The surface this nanobody covers on its target, the ribonuclease P protein component from Enterococcaceae, runs from a helix near the N-terminus, across several strands, to the neighbouring loops and short helical stretches.

Target sequence: MKKAYRIKKEKEFQQIIENKQSFANRNFIVYVYESPENTHFRVGLSVGKKVGNAVTRNYVKRLIRTSLYDMKGMIQPNYNIVLIARPQVINLSLEEVKKNIVHVFKLANLMK

Starting nanobody: EVQLVESGGGLVQAGGSLRLSCVASGINLDFYFAAWYRQPPGNERDWVATILDERTFYADSVKGRFTVSRDNAKNTLYLQMNSLEPEDTATYYCWDELERIWGQGTLVTVSS

The predicted pose of the binder on its target:
């Protein structure tokens, strides 16, 4: 997933979290913020210490980024998103991660 | 079973300070993604502050006066409230976003 899709600035995280529009399933929480000027969605990832050590957290982030890359054409472009992994995510395969992201994105009306 | 218990509320004069605590039982709750809310008498529950990893977020009405923090060794979330005003009078609740549980609340009364 390209760096242009990433949210890194604290002000952007602040806007998204403070919007308080969130959706969840067993494995993920997603916060959404409509950004009409976007040409593609932007996403910040958050993976907590209960998921594991730094190596494990980076592995989980990679699974999520691979999943988002594979489905990027199916995601509504006019949103900035914070996607938060719940601890249970460590037990998921790549296919299961994709399935759970699609599910929570459908709840959030993020799928085209 | 995870439970959240708030404490540290009480009666304080305007301009004063209080520190609220929220202690988790059930072990391994590090308050990675957690928040404080407050419910003024006769009103809906309002967001006050959020912690997500190392990031903190505040409602405009409390910025510069309130600080959210955590101590993982004590399994405790804190809210330091300075320069209190009568409009800060409310029952304060902690909320864990990952476990999606509320505390029972602690009453803060600010007199003029």
């Amino acid at each position: 997933m390209k760096k242009a899709y990433r949210i890194k600035k604290e002000k952007e995280f602040q806007q998204i979290i403070e919007n308080k529009q969130s959706f969840a399933n067993r494995n993920f929480i997603v916060y959404v913020y409509e950004s009409p000027e976007n040409t593609h969605f932007r996403v910040g990832l958050s993976v907590g210490k209960k998921v594991g050590n730094a190596v494990t957290r980076n592995y989980v982030k990679r699974l999520i980024r691979t999943s988002l890359y594979d489905m990027k054409g199916m995601i509504q472009p006019n949103y900035n998103i914070v996607l938060i992994a719940r601890p249970q995510v460590i037990n998921l395969s790549l296919e299961e991660v994709k399935k759970n992201i699609v599910h929570v994105f459908k709840l959030a009306n993020l799928m085209k | 079973e995870v439970q959240l218990v708030e404490s540290g509320g009480g009666l304080v004069q305007a301009g004063g300070s209080l520190r609220l605590s929220c202690v988790a039982s059930g072990i391994n709750l590090d308050f990675y993604f957690a928040a404080w809310y407050r419910q003024p008498p006769g009103n809906e529950r309002d967001w006050v502050a959020t912690i997500l990893d190392e990031r903190t977020f505040y409602a405009d009405s409390v910025k510069g006066r309130f600080t959210v923090s955590r101590d993982n060794a004590k399994n405790t979330l804190y809210l330091q409230m300075n320069s209190l005003e009568p409009e800060d009078t409310a029952t304060y609740y902690c909320w864990d976003e990952l476990e999606r549980i509320w505390g029972q609340g602690t009453l803060v009364t600010v007199s003029s």

The structures are computed, as are the binding outcomes drawn from them; nothing here is measured. Numbering is sequential along each chain, not an antibody scheme. Each trial mutates the baseline, the best nanobody so far.

## Trial 1: position 30

In CDR1, the nanobody's Asp30 grazes the target's Lys49 and Lys50. Could mutating aspartate 30 to leucine weaken the interaction?

Prediction: Yes, it likely weakens it. No reliable binding arrangement emerges, perhaps because a negative charge suits those lysines better than a hydrocarbon does. The baseline stays.

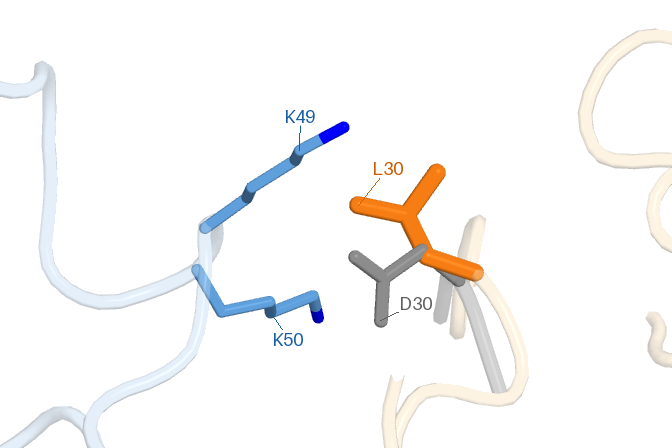
Aspartate 30 to leucine near Lys49 and Lys50, with the old side chain gray, the new one orange and the target's residues blue. In every panel, a dashed line is a polar contact in that particular model; only those that persist from model to model count as bonds in the text.

## Trial 2: positions 33 and 97

Phe33 in CDR1 rests against the target's Tyr31 and Ile84, and Glu97 in CDR3 hydrogen-bonds to the same tyrosine. Is binding better after mutating phenylalanine 33 to tryptophan and glutamate 97 to aspartate, or not?

Prediction: Not better; it is worse. The placement becomes uncertain. Tryptophan may crowd the strands, or aspartate may fall short of its partner. Neither is kept.

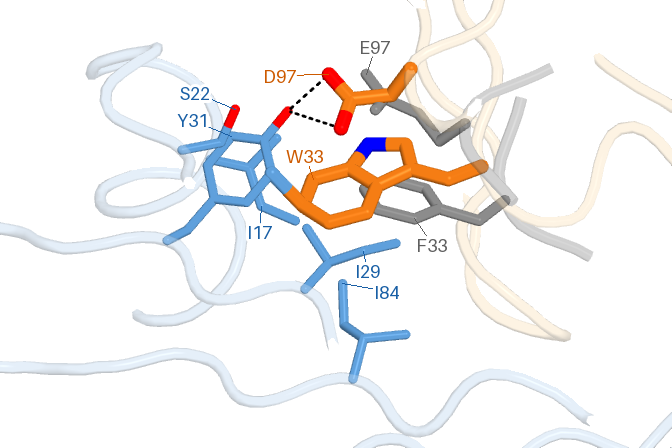
Phenylalanine 33 to tryptophan and glutamate 97 to aspartate, with the target's Ile29, Tyr31 and Ile84.

## Trial 3: position 52

Leu52 in CDR2 lightly brushes the target's Ile17 and Ser46. Is mutating leucine 52 to isoleucine expected to increase affinity?

Prediction: No; a decrease is expected. The modelled fit becomes unreliable, which such light contacts hardly explain. Leucine stays.

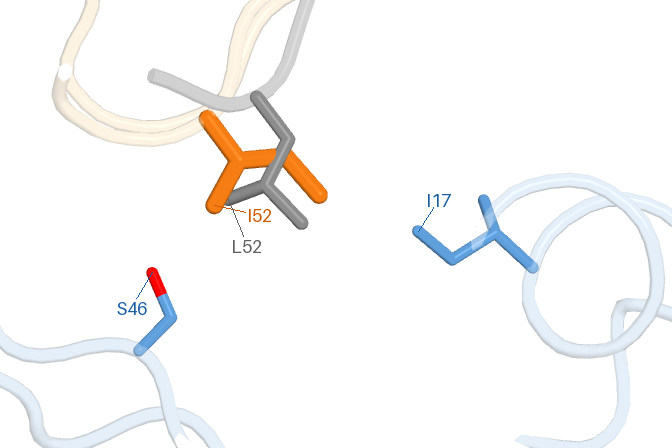
Leucine 52 to isoleucine, with the target's Ile17 and Ser46.

## Trial 4: positions 32 and 55

Tyr32 in CDR1 hydrogen-bonds to the target's Ser46 and lies against Val47 and Gly48. Arg55 in CDR2 leans on the target's Glu10 and Phe13, forming a salt bridge with the glutamate. Could mutating tyrosine 32 to alanine and arginine 55 to serine weaken the interaction?

Prediction: Yes, weakening is likely. No dependable complex results. Both small replacements probably surrender contacts, though their shares cannot be separated. Both are dropped.

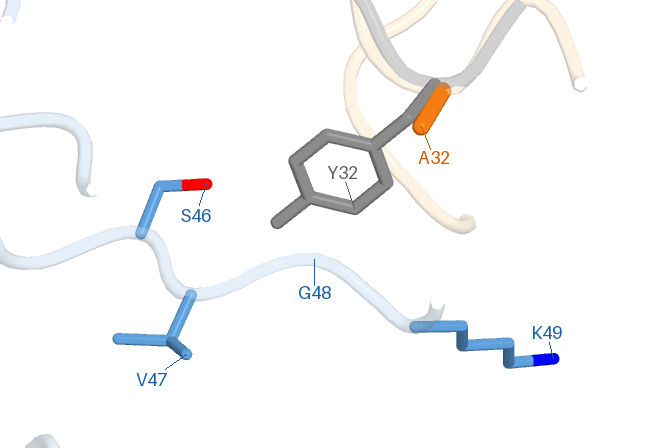
Tyrosine 32 to alanine, with the target's Ser46, Val47 and Gly48.

## Trial 5: position 29

Leu29 in CDR1 has no lasting contact with the target. Is binding better after mutating leucine 29 to serine, or not?

Prediction: Better, yes, and by a wide margin. Ser29 only skims the target's Lys50, too little to explain the gain; a small polar residue may let the loop settle more favorably. Ser29 joins the baseline.

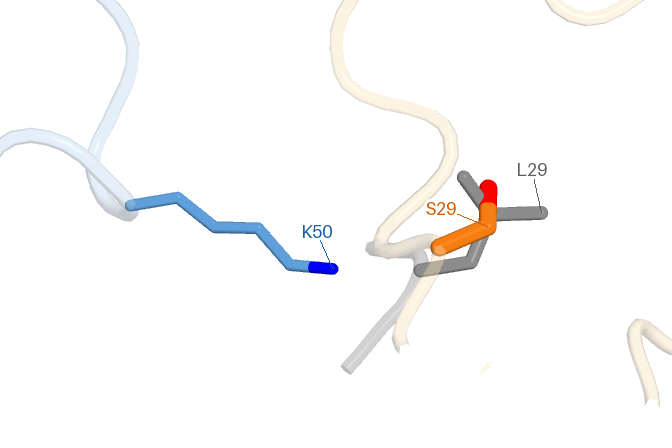
Leucine 29 to serine, with the target's Lys50.

## Trial 6: positions 29 and 100

Ser29 skims the target's Lys50, while Arg100 in CDR3 grazes its Ser22, Ala24, Ile29 and Arg86. Is mutating serine 29 to glycine and arginine 100 to lysine expected to increase affinity?

Prediction: No; a large decrease is expected. The nanobody's position becomes doubtful. Glycine might loosen CDR1, but lysine could also be responsible. The baseline holds.

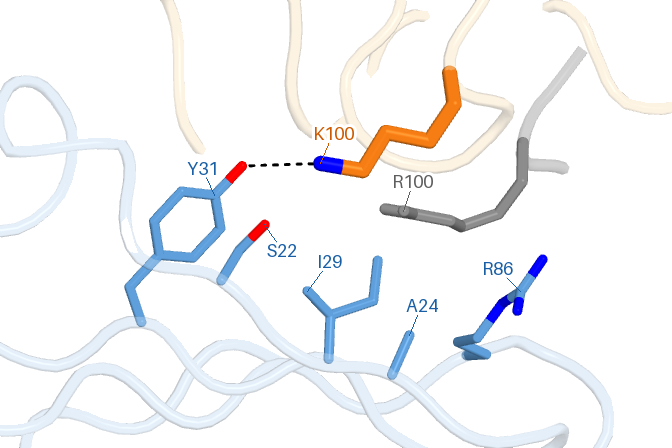
Arginine 100 to lysine, with the target's Ser22, Ala24, Ile29 and Arg86.

## Trial 7: positions 55 and 57

Arg55 holds its salt bridge to the target's Glu10, and Phe57, also in CDR2, lies along Gln14, Ile17 and Glu18 of the same helix. Could mutating arginine 55 to tyrosine and phenylalanine 57 to asparagine weaken the interaction?

Prediction: Yes, it likely weakens it greatly. No convincing arrangement remains. Losing the charge, the ring at 57, or both may undo the grip on the helix. Neither carries forward.

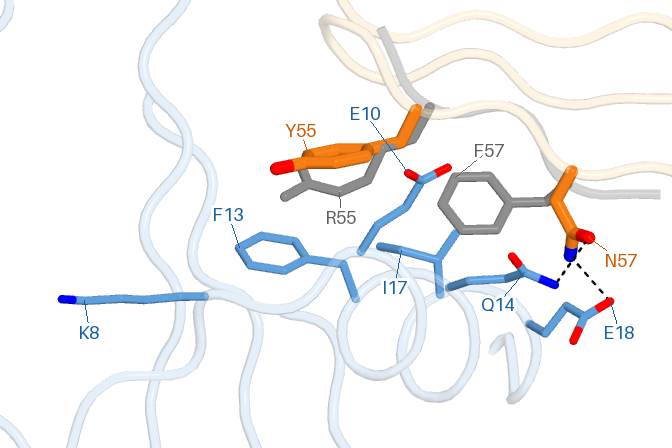
Arginine 55 to tyrosine and phenylalanine 57 to asparagine, with the target's Glu10, Phe13, Gln14, Ile17 and Glu18.

## Trial 8: position 98

Leu98 in CDR3 hydrogen-bonds through its backbone to the target's Arg86. Is binding better after mutating leucine 98 to phenylalanine, or not?

Prediction: Not better; it is far worse. Yet Phe98 keeps that bond and presses against the target's Ile29, Ile84, Arg86 and Pro87. The nanobody's Phe33 also reaches Ile29, and its Leu52 reaches Ile84. These added contacts do not explain the loss, though crowding is possible. Leucine stays.

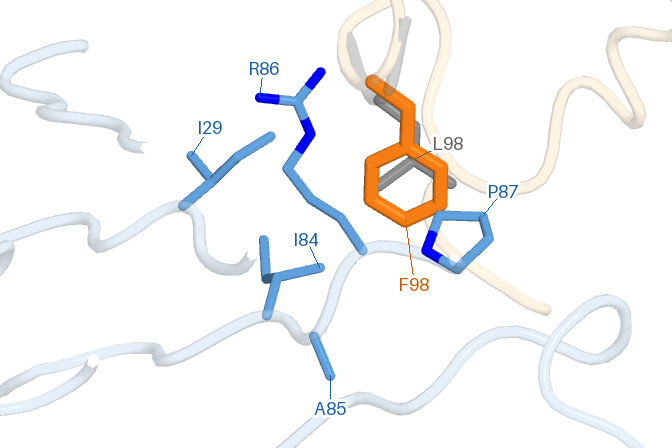
Leucine 98 to phenylalanine, with the target's Ile29, Ile84, Arg86 and Pro87.

## Trial 9: position 57

Phe57 covers the target's Gln14, Ile17 and Glu18. Is mutating phenylalanine 57 to tyrosine expected to increase affinity?

Prediction: No; a decrease is expected. Tyr57 covers the same residues, but the framework's Tyr37 loses its hydrogen bond to the target's Lys20. The added hydroxyl may nudge the fit. Phenylalanine stays.

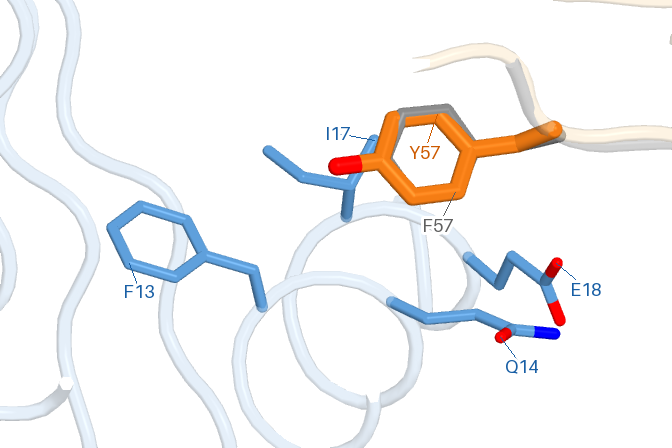
Phenylalanine 57 to tyrosine, with the target's Gln14, Ile17 and Glu18.

## Trial 10: position 33

Phe33 sits against the target's Tyr31 and Ile84. Could mutating phenylalanine 33 to arginine weaken the interaction?

Prediction: Yes, it likely weakens it sharply. The complex cannot be placed with confidence, plausibly because a long, charged side chain suits this hydrophobic patch poorly. The baseline stands.

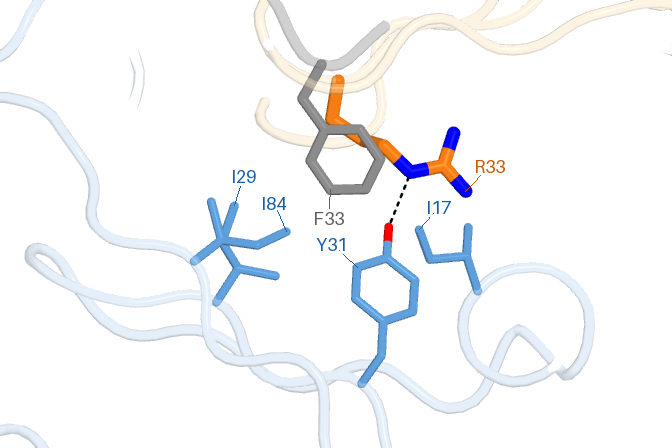
Phenylalanine 33 to arginine, with the target's Ile29, Tyr31 and Ile84.

## Trial 11: position 30

In this baseline, Asp30 rests against the target's Lys50. Is binding better after mutating aspartate 30 to asparagine, or not?

Prediction: No, it is much worse. Asn30 only brushes the target's Lys49 and Lys50. Asparagine keeps the shape without the charge, so this result, like leucine's, suggests the charge matters. Aspartate stays.

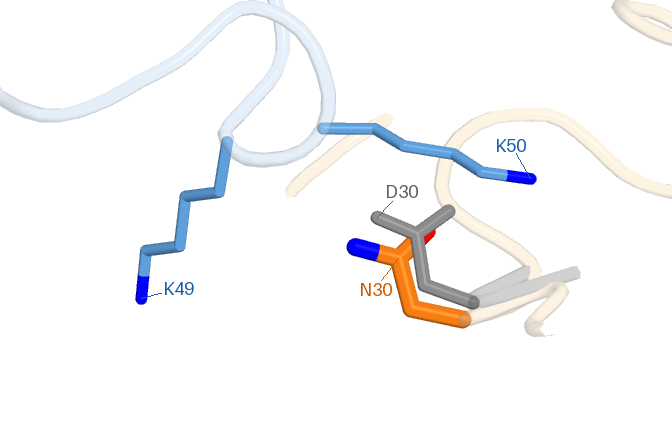
Aspartate 30 to asparagine, with the target's Lys49 and Lys50.

## Trial 12: position 57

Phe57 spans the target's Gln14, Ile17 and Glu18. Is mutating phenylalanine 57 to arginine expected to increase affinity?

Prediction: No; a steep decrease is expected. No trustworthy arrangement appears, despite the nearby glutamate. Every replacement tried here is more polar, suggesting this stretch of helix prefers a nonpolar ring. Phe57 remains.

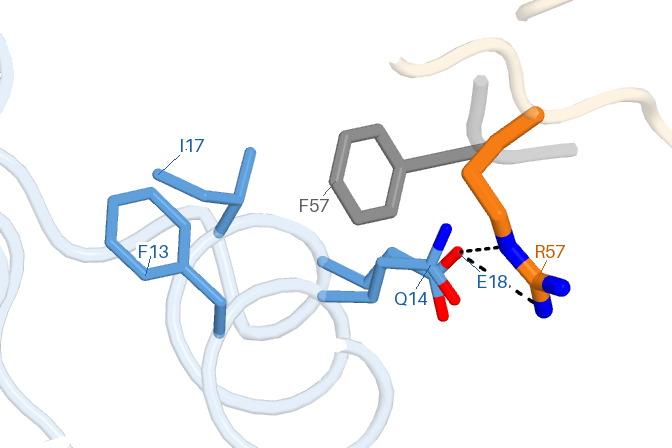
Phenylalanine 57 to arginine, with the target's Gln14, Ile17 and Glu18.

## Trial 13: position 100

Arg100 makes glancing contact with the target's Ser22, Ala24, Ile29 and Arg86. Could mutating arginine 100 to glutamine weaken the interaction?

Prediction: Unlikely; it should stay similar. Gln100 still grazes the target's Ile29 and Arg86, so the positive charge seems dispensable. The baseline keeps arginine.

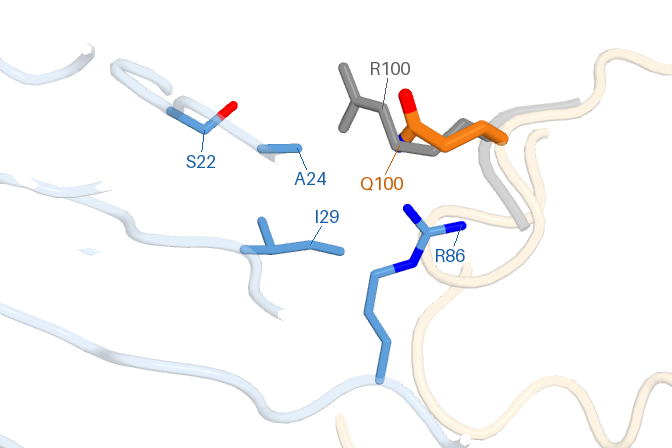
Arginine 100 to glutamine, with the target's Ser22, Ala24, Ile29 and Arg86.

## Trial 14: position 32

Tyr32 lies over the target's Val47 and Gly48. Is binding better after mutating tyrosine 32 to isoleucine, or not?

Prediction: Not better; it is far worse. The placement turns uncertain. Like alanine, isoleucine lacks the flat ring and hydroxyl that probably suit this exposed loop backbone. Tyrosine stays.

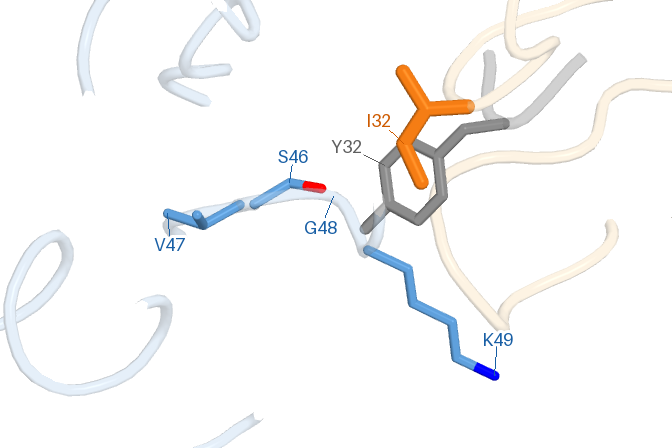
Tyrosine 32 to isoleucine, with the target's Ser46, Val47 and Gly48.

## Trial 15: position 33

Phe33 contacts the target's Tyr31 and Ile84. Is mutating phenylalanine 33 to leucine expected to increase affinity?

Prediction: Yes, a large increase is expected. Leu33 nestles against the target's Ile29. The nanobody's Leu52 now meets the target's Ile84, Glu97 leans on Tyr31, and Leu98 reaches Pro87. A smaller hydrophobic side chain seems to let its neighbours close in. Leu33 enters the baseline.

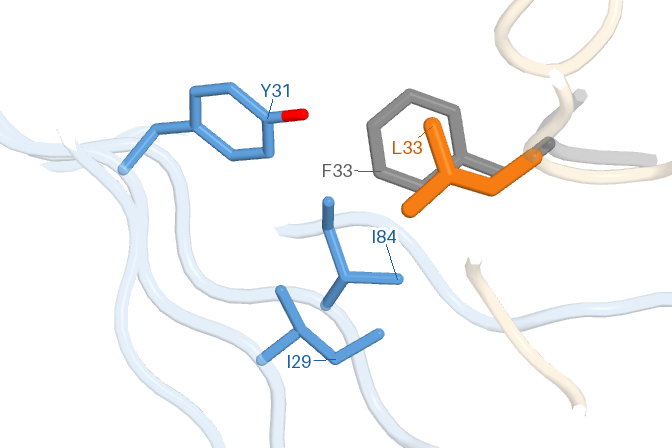
Phenylalanine 33 to leucine, with the target's Ile29, Tyr31 and Ile84.

## Trial 16: position 33

Leu33 rests on the target's Ile29. Could mutating leucine 33 to tyrosine weaken the interaction?

Prediction: Yes, it likely weakens it greatly. Tyr33 hydrogen-bonds to the target's Ser46 and Gly48 backbone, touching both residues and Ile84, but the nanobody shifts. Its Tyr32 gains the target's Lys49, Trp47 gains Gln14, and the Arg45 backbone bonds to Lys20. Meanwhile, Tyr32 loses its hold on the target's Val47, and the Asn28 backbone loses its bond to Lys50. The larger ring probably dislodges CDR1. Leucine stays.

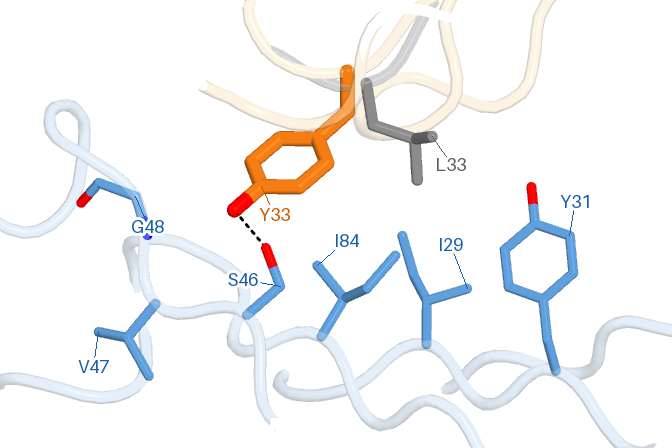
Leucine 33 to tyrosine, with the target's Ile29, Ser46, Val47, Gly48 and Ile84.

## Trial 17: positions 99 and 100

In CDR3, Glu99 forms a salt bridge with the target's Lys50, and Arg100 lies against its Arg86. Is binding better after mutating glutamate 99 to aspartate and arginine 100 to glutamine, or not?

Prediction: Better, yes. Asp99 only grazes the target's Lys50 and Arg86, Gln100 brushes Ala24, Ile29 and Arg86, and the nanobody's Leu52 gains contact with Ile17. Removing a positive charge beside Arg86 might offset the lost salt bridge, but glutamine alone made no clear difference on an earlier baseline, so neither mutation can take the credit. Both are kept.

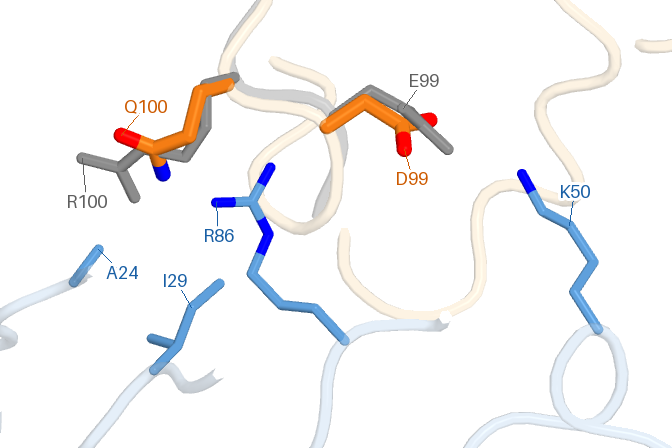
Glutamate 99 to aspartate and arginine 100 to glutamine, with the target's Ala24, Ile29, Lys50 and Arg86.

## What the target wants

The best design carries Ser29, Leu33, Asp99 and Gln100. Its predicted binding is far better than the starting nanobody's, and its interface is modelled with confidence.

Final nanobody: EVQLVESGGGLVQAGGSLRLSCVASGINSDFYLAAWYRQPPGNERDWVATILDERTFYADSVKGRFTVSRDNAKNTLYLQMNSLEPEDTATYYCWDELDQIWGQGTLVTVSS

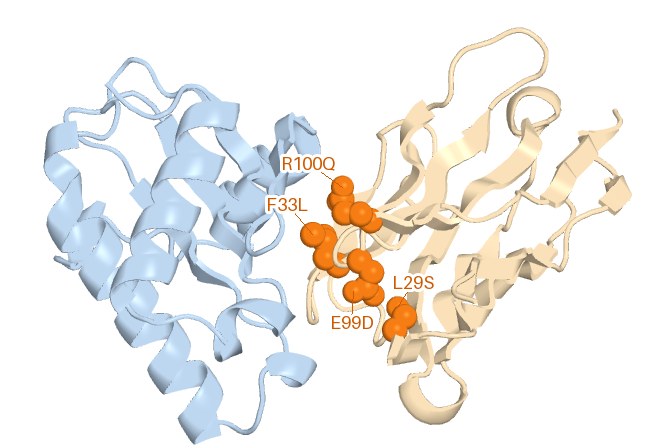
The final complex, with the target pale blue, the nanobody pale orange and side chains that differ from the start as orange spheres.

Along the target's helix, the predictions favor a plain phenylalanine at nanobody position 57 over Ile17. They also favor keeping Arg55 beside the target's Glu10, although that arginine was only replaced in paired mutations. The framework's Trp47 and Lys63, along with CDR2's Thr50, add untested contacts around the target's Ile17, Glu18 and Lys20.

At the target's Val47 to Lys50 stretch, the predictions favor tyrosine at nanobody position 32, a negative charge at 30 and serine at 29. Across the strands and out to Pro87, they favor leucines at 33, 52 and 98, with Glu97 hydrogen-bonding to the target's Ser22 and Tyr31. Aspartate at 99 and glutamine at 100 are favored as a pair.

The predictions argue against rings or positive charge at 33, a ring at 98, isoleucine at 32 or 52, polar replacements at 57 and neutralizing position 30. On this surface, they favor hydrophobic side chains of modest size in the centre, even where larger ones make new contacts.